# Side-chain swaps in a nanobody directed at the RCK C-terminal domain of YidE

The target was the RCK C-terminal domain of the putative transport protein YidE from Escherichia coli O8: DTSLSTKGTDLRVERVVVTNENVLGKRIRDLHFKERYDVVISRLNRAGVELVASGDISLQFGDILNLVGRPSAIDAVANVLGN

The starting binder was a nanobody (VHH): DVQLVESGGGLVQPGGSLRLSCAASGFTISTYTTGWFRQAPGKEREFIGGIRWNGVNPYYAVSVKGRFTISRDNSKNTLYLQMNSLRPEDTAVYYCAANNKNVLYDPDAYDYWGQGTLVTVSS

Predicted structure:
Amino acid sequence: DTSLSTKGTDLRVERVVVTNENVLGKRIRDLHFKERYDVVISRLNRAGVELVASGDISLQFGDILNLVGRPSAIDAVANVLGN
Amino acid sequence: DVQLVESGGGLVQPGGSLRLSCAASGFTISTYTTGWFRQAPGKEREFIGGIRWNGVNPYYAVSVKGRFTISRDNSKNTLYLQMNSLRPEDTAVYYCAANNKNVLYDPDAYDYWGQGTLVTVSS
């Protein structure tokens, strides 16, 4: 679920793989990506299966997340997810 | 010792194509976020496109999307930039760069840079 509009703004959509051990097992809501970075996870793919990107889902290694946000914010979130 | 070496620049007419290569040594290219930047005289370096080390595909600046394609050959430890439909405003020194901070867009976050290769698009 995304609350962002891409109309008339410099918003990007990127697919990034979860590889950082420090975020494994944390729920999406507990990462606070929207509050801290204004980045929304619009889709989540796990082992080829599309899942609802609800706040209750806990991240697993290899999850592919569709991130929506400004370039610099996506950089910050991508670092958290893949550092 | 980490090194990035660009090649393939030159003079080309508008509408033409060039393929740039960036050979990496001293590190494994697939474990770094890599990208292409360009700098025209008197301007700041501009992000062209790149691949996050944990990304599934390259991403591009709006100004080049649909005309430029980035690819990576891990067996040759090399990053490529295929430039099609070149325009005079694409004239610049083109740089490849790498970082291990998973930052794609911000040139200040890149630790390693090539020497650059000049691309001139002129009739």

Residues are numbered sequentially along each chain, without an antibody numbering scheme. All structures and outcomes were computed rather than measured, and real binding may differ.

The target site comprised strand residues Arg12 to Val17 and Ile64, a helical face running from Pro71 to Leu81, and loop residues Thr19, Gly82 and Asn83. Its acidic residues, Glu14 and Asp75, lay on the strand and helix respectively. The binder's CDR2 loop mainly addressed the strand, and its CDR3 loop the helix. Each trial modified the best design so far, termed the incumbent.

## Trial 1: Lys101→Ser/Tyr105→Thr

Both swaps lay in CDR3. Binder Lys101 grazed target Asn79, while Tyr105 rested against target Glu14, Pro71 and Asp75, hydrogen-bonding to Glu14 and, through its backbone, to Asp75. When the pair was introduced, the predicted verdict for binding was severe impairment. No reliable pose emerged. Loss of the well-connected ring seemed the likelier cause, although this trial could not separate the swaps.

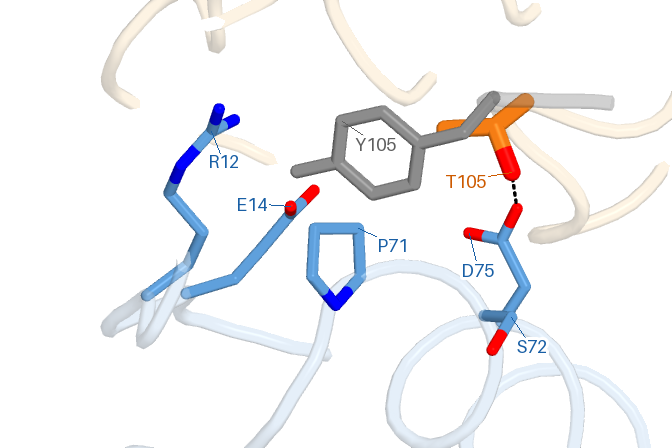
Tyr105→Thr near target Glu14, Pro71 and Asp75, with the old side chain gray, the new one orange and target residues blue. Only one of the repeated predictions is pictured each time, with dashes for its possible hydrogen bonds; the text goes by what most predictions agree on, which may be fewer bonds.

## Trial 2: Asn102→Tyr/Tyr105→Gly

Binder Asn102, which lay against target Ala78 and hydrogen-bonded to its backbone, became tyrosine, while Tyr105 gave up its side chain. With these swaps in place, predicted binding fell sharply. The binder could not be placed with confidence, suggesting that a ring elsewhere in CDR3 was no substitute for the one at 105.

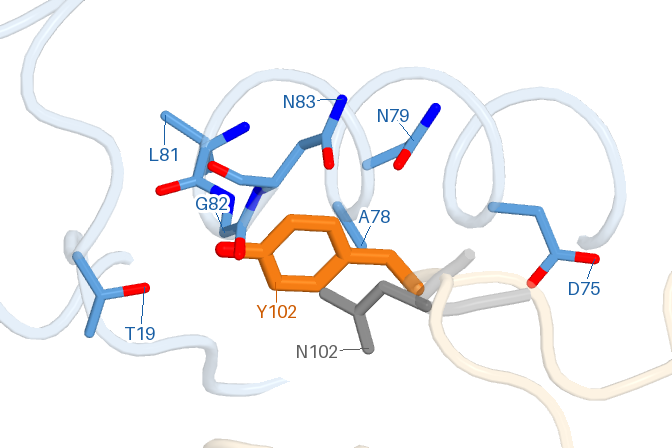
Asn102→Tyr, overlaid on the incumbent's pose, near target Ala78, Asn79 and Gly82.

## Trial 3: Asn54→Ser/Asn102→Tyr

The same tyrosine at 102 was paired with serine in place of binder Asn54, which hydrogen-bonded to the backbone of target Val17. In summary, the prediction was a large setback. The pose was uncertain even with Tyr105 retained. Crowding near target Ala78 or the loss of either amide could have been responsible.

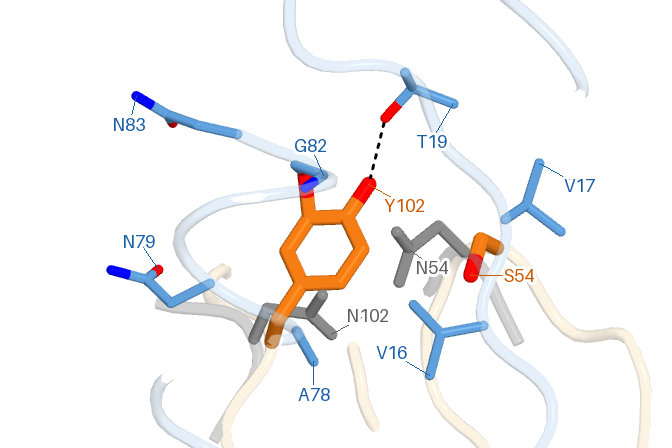
Asn54→Ser/Asn102→Tyr near target Val17, Thr19, Ala78 and Asn79.

## Trial 4: Arg52→Leu/Asn54→Ala

Nonpolar side chains replaced binder Asn54 and Arg52, the latter of which formed salt bridges with target Glu14 and Asp75 and leaned on Ala78. The computed outcome was a heavy loss of binding. No dependable complex resulted, plausibly because leucine cannot compensate the acidic pair, though alanine may have contributed.

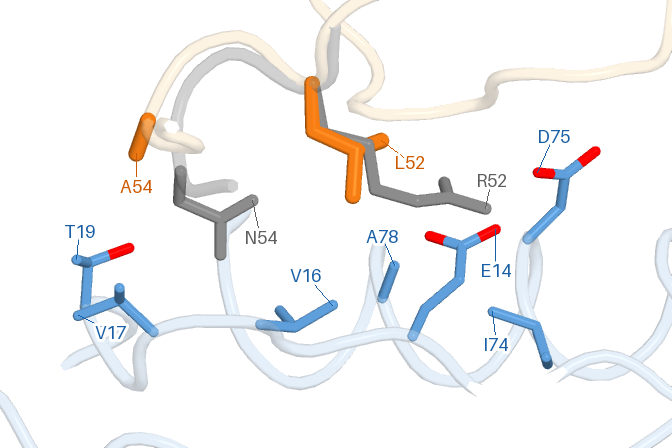
Arg52→Leu/Asn54→Ala, overlaid on the incumbent's pose, near target Glu14, Val17 and Asp75.

## Trial 5: Gly55→Val

Binder Gly55, which only brushed target Arg15, acquired a branched side chain. In the incumbent, this appeared unfavorable to predicted binding. Val55 met target Val16, while binder Tyr59 gained contacts with target Arg12 but lost its hydrogen bond to the Arg15 backbone. Valine allows fewer backbone conformations than glycine and may have shifted CDR2 along the strand.

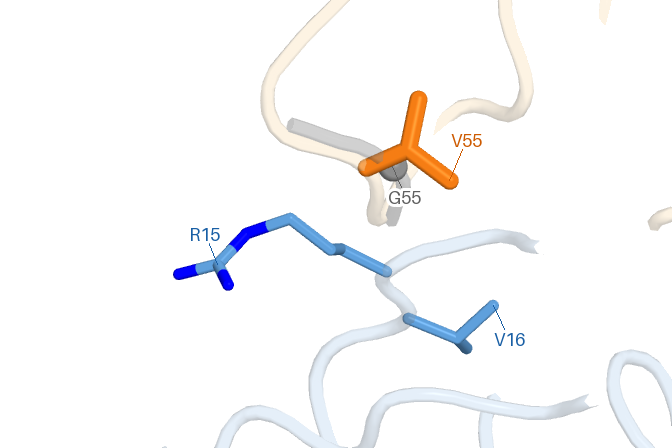
Gly55→Val beside target Arg15 and Val16.

## Trial 6: Arg52→Gln/Asn54→Asp

Glutamine replaced the binder arginine bridging target Glu14 and Asp75, and aspartate replaced the asparagine at target Val17. For this pair, modelled binding became much worse, and no credible pose remained. Removing a positive charge while adding a negative one probably suited the acidic site poorly, even though both positions stayed polar.

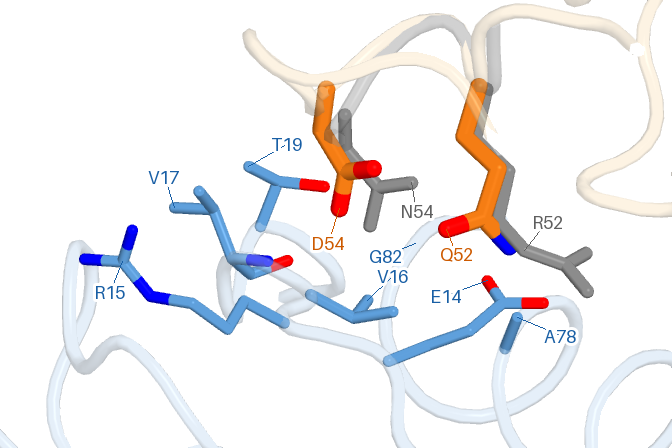
Arg52→Gln/Asn54→Asp, overlaid on the incumbent's pose, near target Glu14, Val17 and Ala78.

## Trial 7: Leu104→Phe

Binder Leu104 engaged target Asp75 through a backbone hydrogen bond. When phenylalanine was introduced, the predicted verdict was impairment. Phe104 kept that bond and reached target Glu14, but binder Tyr105 lost its packing there. Binder Val56 also left target Ile64, and Tyr59 lost its bond to the target's Arg15 backbone. The new ring apparently displaced more useful contacts than it supplied.

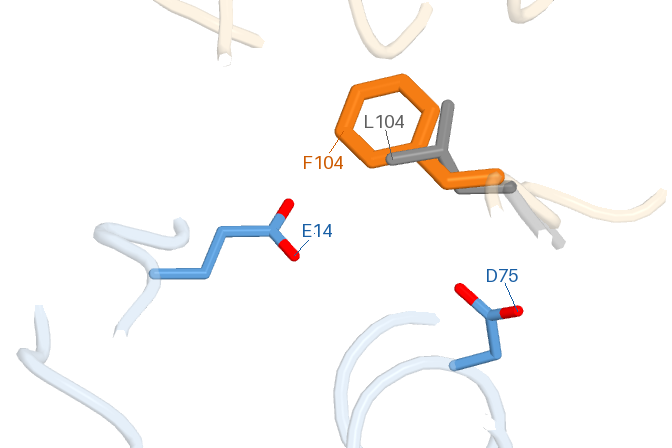
Leu104→Phe beside target Glu14 and Asp75.

## Trial 8: Val103→Tyr

Binder Val103 sat against target Asp75. With tyrosine in its place, predicted binding stayed about level, and the swap was not retained. Tyr103 touched target Asp75 and Asn79, and binder Asn102 also engaged Asn79. Binder Asn54 gained a hydrogen bond to target Thr19 but lost its main-chain pairing with Val17, so gains and losses may have cancelled.

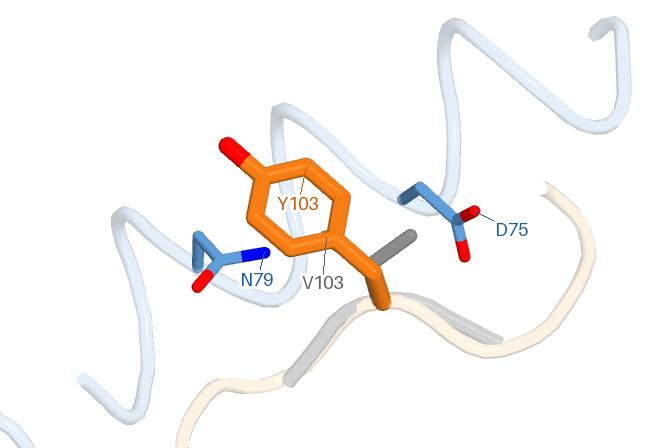
Val103→Tyr beside target Asp75 and Asn79.

## Trial 9: Arg52→Tyr

Binder Arg52, the partner of target Glu14 and Asp75, was now exchanged alone. The prediction amounted to a major setback, with no trustworthy pose. This isolated the importance of position 52: a large side chain with a hydrogen-bonding tip was insufficient, presumably because it lacked the charge and shape of the guanidinium group.

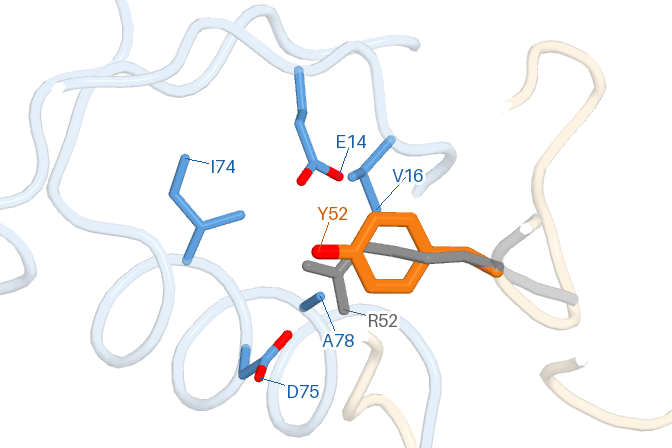
Arg52→Tyr, overlaid on the incumbent's pose, near target Glu14, Asp75 and Ala78.

## Trial 10: Lys101→Ser

Binder Lys101, in marginal contact with target Asn79, was shortened on its own. The computed outcome was no real change in binding, and the starting design remained the incumbent. Ser101 skimmed target Asn79 and Asn83, while several contacts elsewhere rearranged. This tolerance pointed to Tyr105→Thr as the main liability in trial 1.

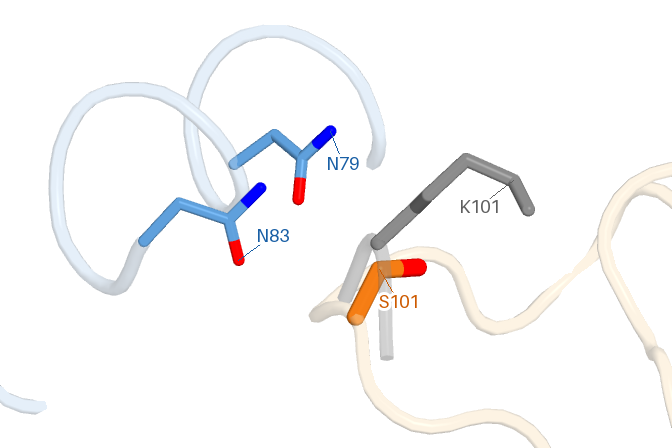
Lys101→Ser beside target Asn79 and Asn83.

## Trial 11: Trp53→Leu/Val103→Asn

Leucine replaced binder Trp53, which covered target Thr19 and Gly82 and hydrogen-bonded to the Gly82 backbone. Asparagine replaced binder Val103 beside target Asp75. Together the swaps appeared favorable to predicted binding, and the variant became the incumbent.

Leu53 scarcely reached target Gly82, whereas Asn103 and the backbone of binder Asn102 hydrogen-bonded to target Asn79. Binder Asn54 lost its bonds to target Val17, and Val56 its packing against target Arg15. A better polar match to the helix may have outweighed these losses, but neither swap could be credited alone.

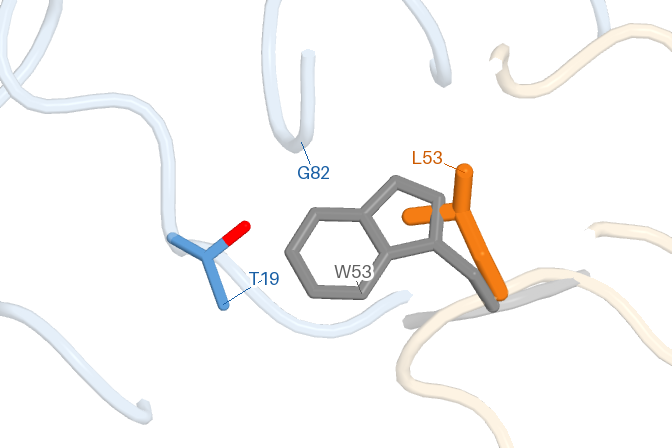
Trp53→Leu beside target Thr19 and Gly82.

## Trial 12: Tyr105→Glu

In the new incumbent, binder Tyr105 lay against target Arg12, Glu14 and Pro71 and retained its hydrogen bonds. With glutamate there, modelled binding got far worse. No pose was well defined. The swap removed the ring and probably brought a repelling charge close to target Glu14 and Asp75.

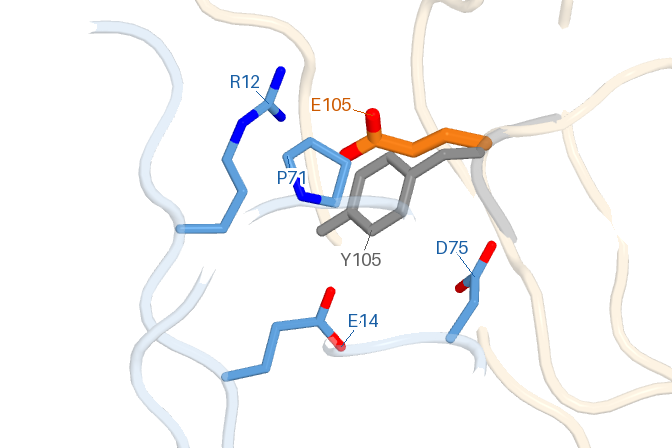
Tyr105→Glu, overlaid on the incumbent's pose, near target Arg12, Glu14, Pro71 and Asp75.

## Trial 13: Tyr105→Leu

The same binder tyrosine, spanning target Glu14 and Pro71, was exchanged for leucine. Once this was introduced, the predicted verdict was severe impairment, and the binder's placement was unresolved. Repulsion could not explain this case. Hydrophobicity alone seemed inadequate where tyrosine offered both a flat surface and a hydroxyl.

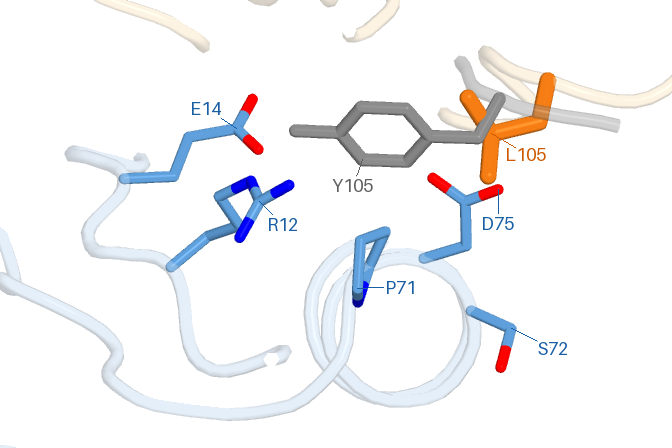
Tyr105→Leu near target Arg12, Glu14, Pro71 and Asp75.

## Trial 14: Arg52→Phe

Binder Arg52 still bridged target Glu14 and Asp75. With phenylalanine in place, predicted binding fell steeply, leaving no convincing complex. As with tyrosine, aromatic bulk apparently could not replace the salt bridges linking the binder to both strand and helix.

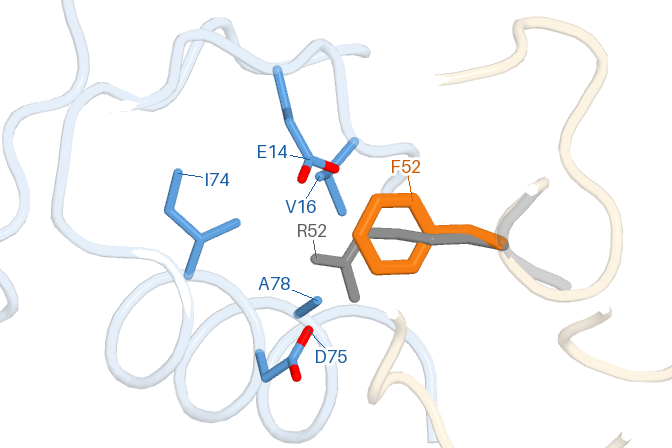
Arg52→Phe, overlaid on the incumbent's pose, near target Glu14, Ile74 and Asp75.

## Trial 15: Asn54→Gly

Binder Asn54, by now only lightly touching target Val17 and Thr19, was reduced to glycine. In summary, the change was predicted to be neutral, and the incumbent kept its asparagine. Gly54 made no persistent target contact. There was probably little to lose at a position that had already largely disengaged.

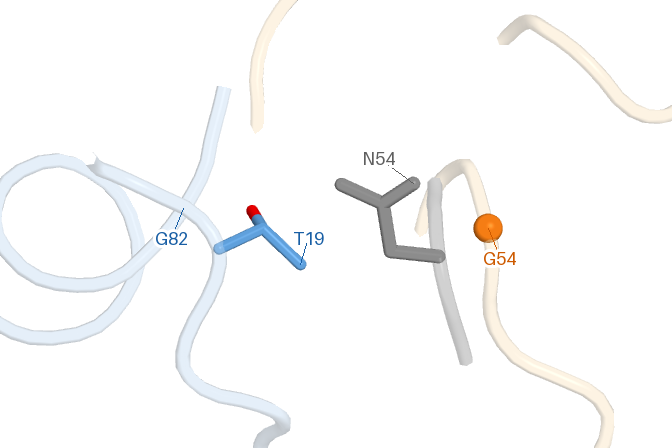
Asn54→Gly near target Thr19 and Gly82.

## Trial 16: Leu53→Gly

Binder Leu53, which just reached target Gly82, lost its side chain. The computed outcome was a gain in binding, and Gly53 was carried forward. Glycine itself made no lasting contact, but binder Asn54 recovered its hydrogen bonds to the target's Val17 backbone, and Arg52 added packing against target Ile74. Less bulk or greater backbone freedom may have let CDR2 settle closer.

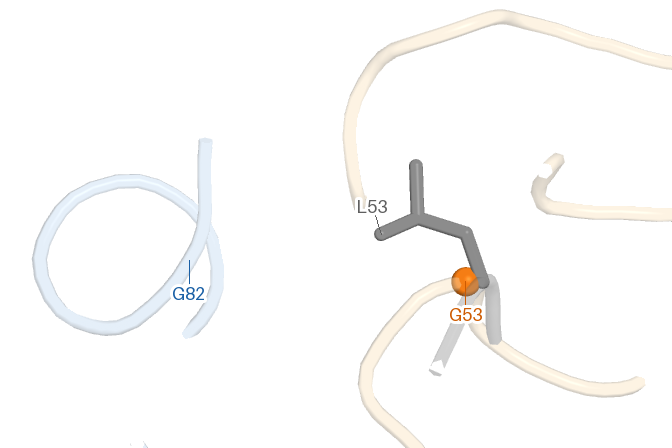
Leu53→Gly near target Gly82.

## Trial 17: Arg52→Leu/Tyr105→Arg

These swaps removed the binder arginine between target Glu14 and Asp75 and installed another in place of the ring at target Glu14 and Pro71. The combination appeared strongly unfavorable to predicted binding and yielded no reliable pose. Net charge was unchanged, which suggested that charge placement and side-chain shape mattered, although the swaps' separate shares were unknown.

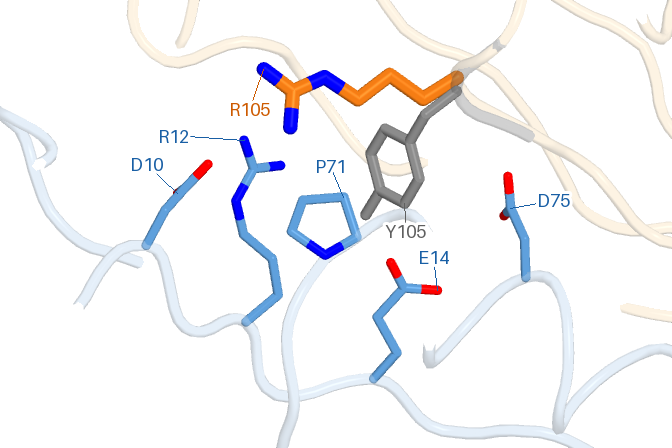
Tyr105→Arg, overlaid on the incumbent's pose, near target Asp10, Arg12, Glu14 and Asp75.

## Trial 18: Asn99→Leu

Binder Asn99, near the start of CDR3, had no sustained contact with the target. With leucine at this position, modelled binding got better, and the swap was retained. Leu99 likewise stayed clear of the target, so the contacts did not explain the gain. An effect on the loop's conformation was one possibility.

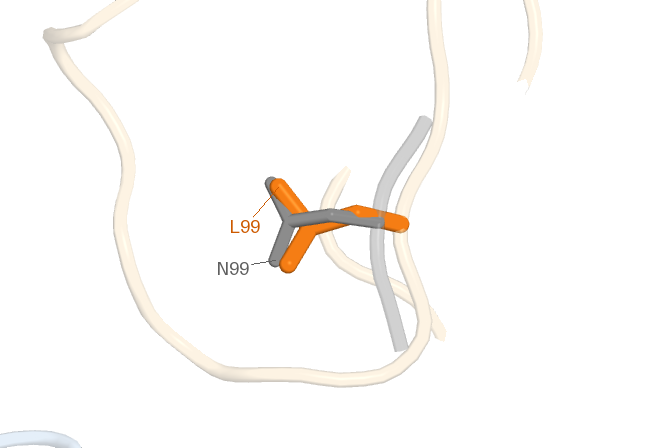
Asn99→Leu, with no target residue near enough to be drawn.

## The resulting design

The best design carried Trp53→Gly/Asn99→Leu/Val103→Asn. It had a confidently modelled interface and was predicted to bind far better than the starting nanobody.

Its sequence was: DVQLVESGGGLVQPGGSLRLSCAASGFTISTYTTGWFRQAPGKEREFIGGIRGNGVNPYYAVSVKGRFTISRDNSKNTLYLQMNSLRPEDTAVYYCAALNKNNLYDPDAYDYWGQGTLVTVSS

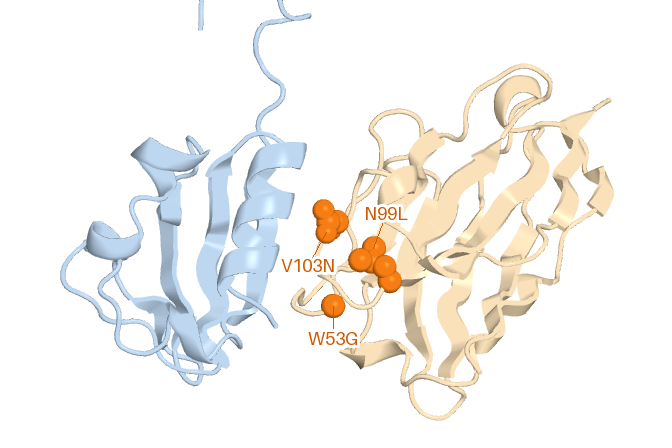
The final complex, with the target pale blue, the binder pale orange and side chains differing from the start as orange spheres.

## What the target asked of a binder

Above all, the predictions favored two binder residues facing target Glu14 and Asp75. Position 52 called for arginine, whose positive group bridged both acids. Position 105 called for tyrosine, which lay against target Glu14 and Pro71 and hydrogen-bonded to Glu14. Every variant lacking either residue fared far worse.

Around this core, the favored design met the target helix with hydrogen bonds: binder Asn103 and the backbone of Asn102 engaged Asn79, and the backbone of Leu104 engaged Asp75. Along the target strands, binder Asn54 paired with Val17, Val56 rested on Arg15 and Ile64, and Tyr59 bonded to the Arg15 backbone. Glycine was preferred to leucine at binder position 53, and leucine to asparagine at 99, although neither made steady target contact. Position 101 tolerated serine.

The predictions argued against neutral replacements at 52, against small, aliphatic or charged residues at 105, and against valine at 55 or phenylalanine at 104, where added bulk made new contacts at the expense of established ones.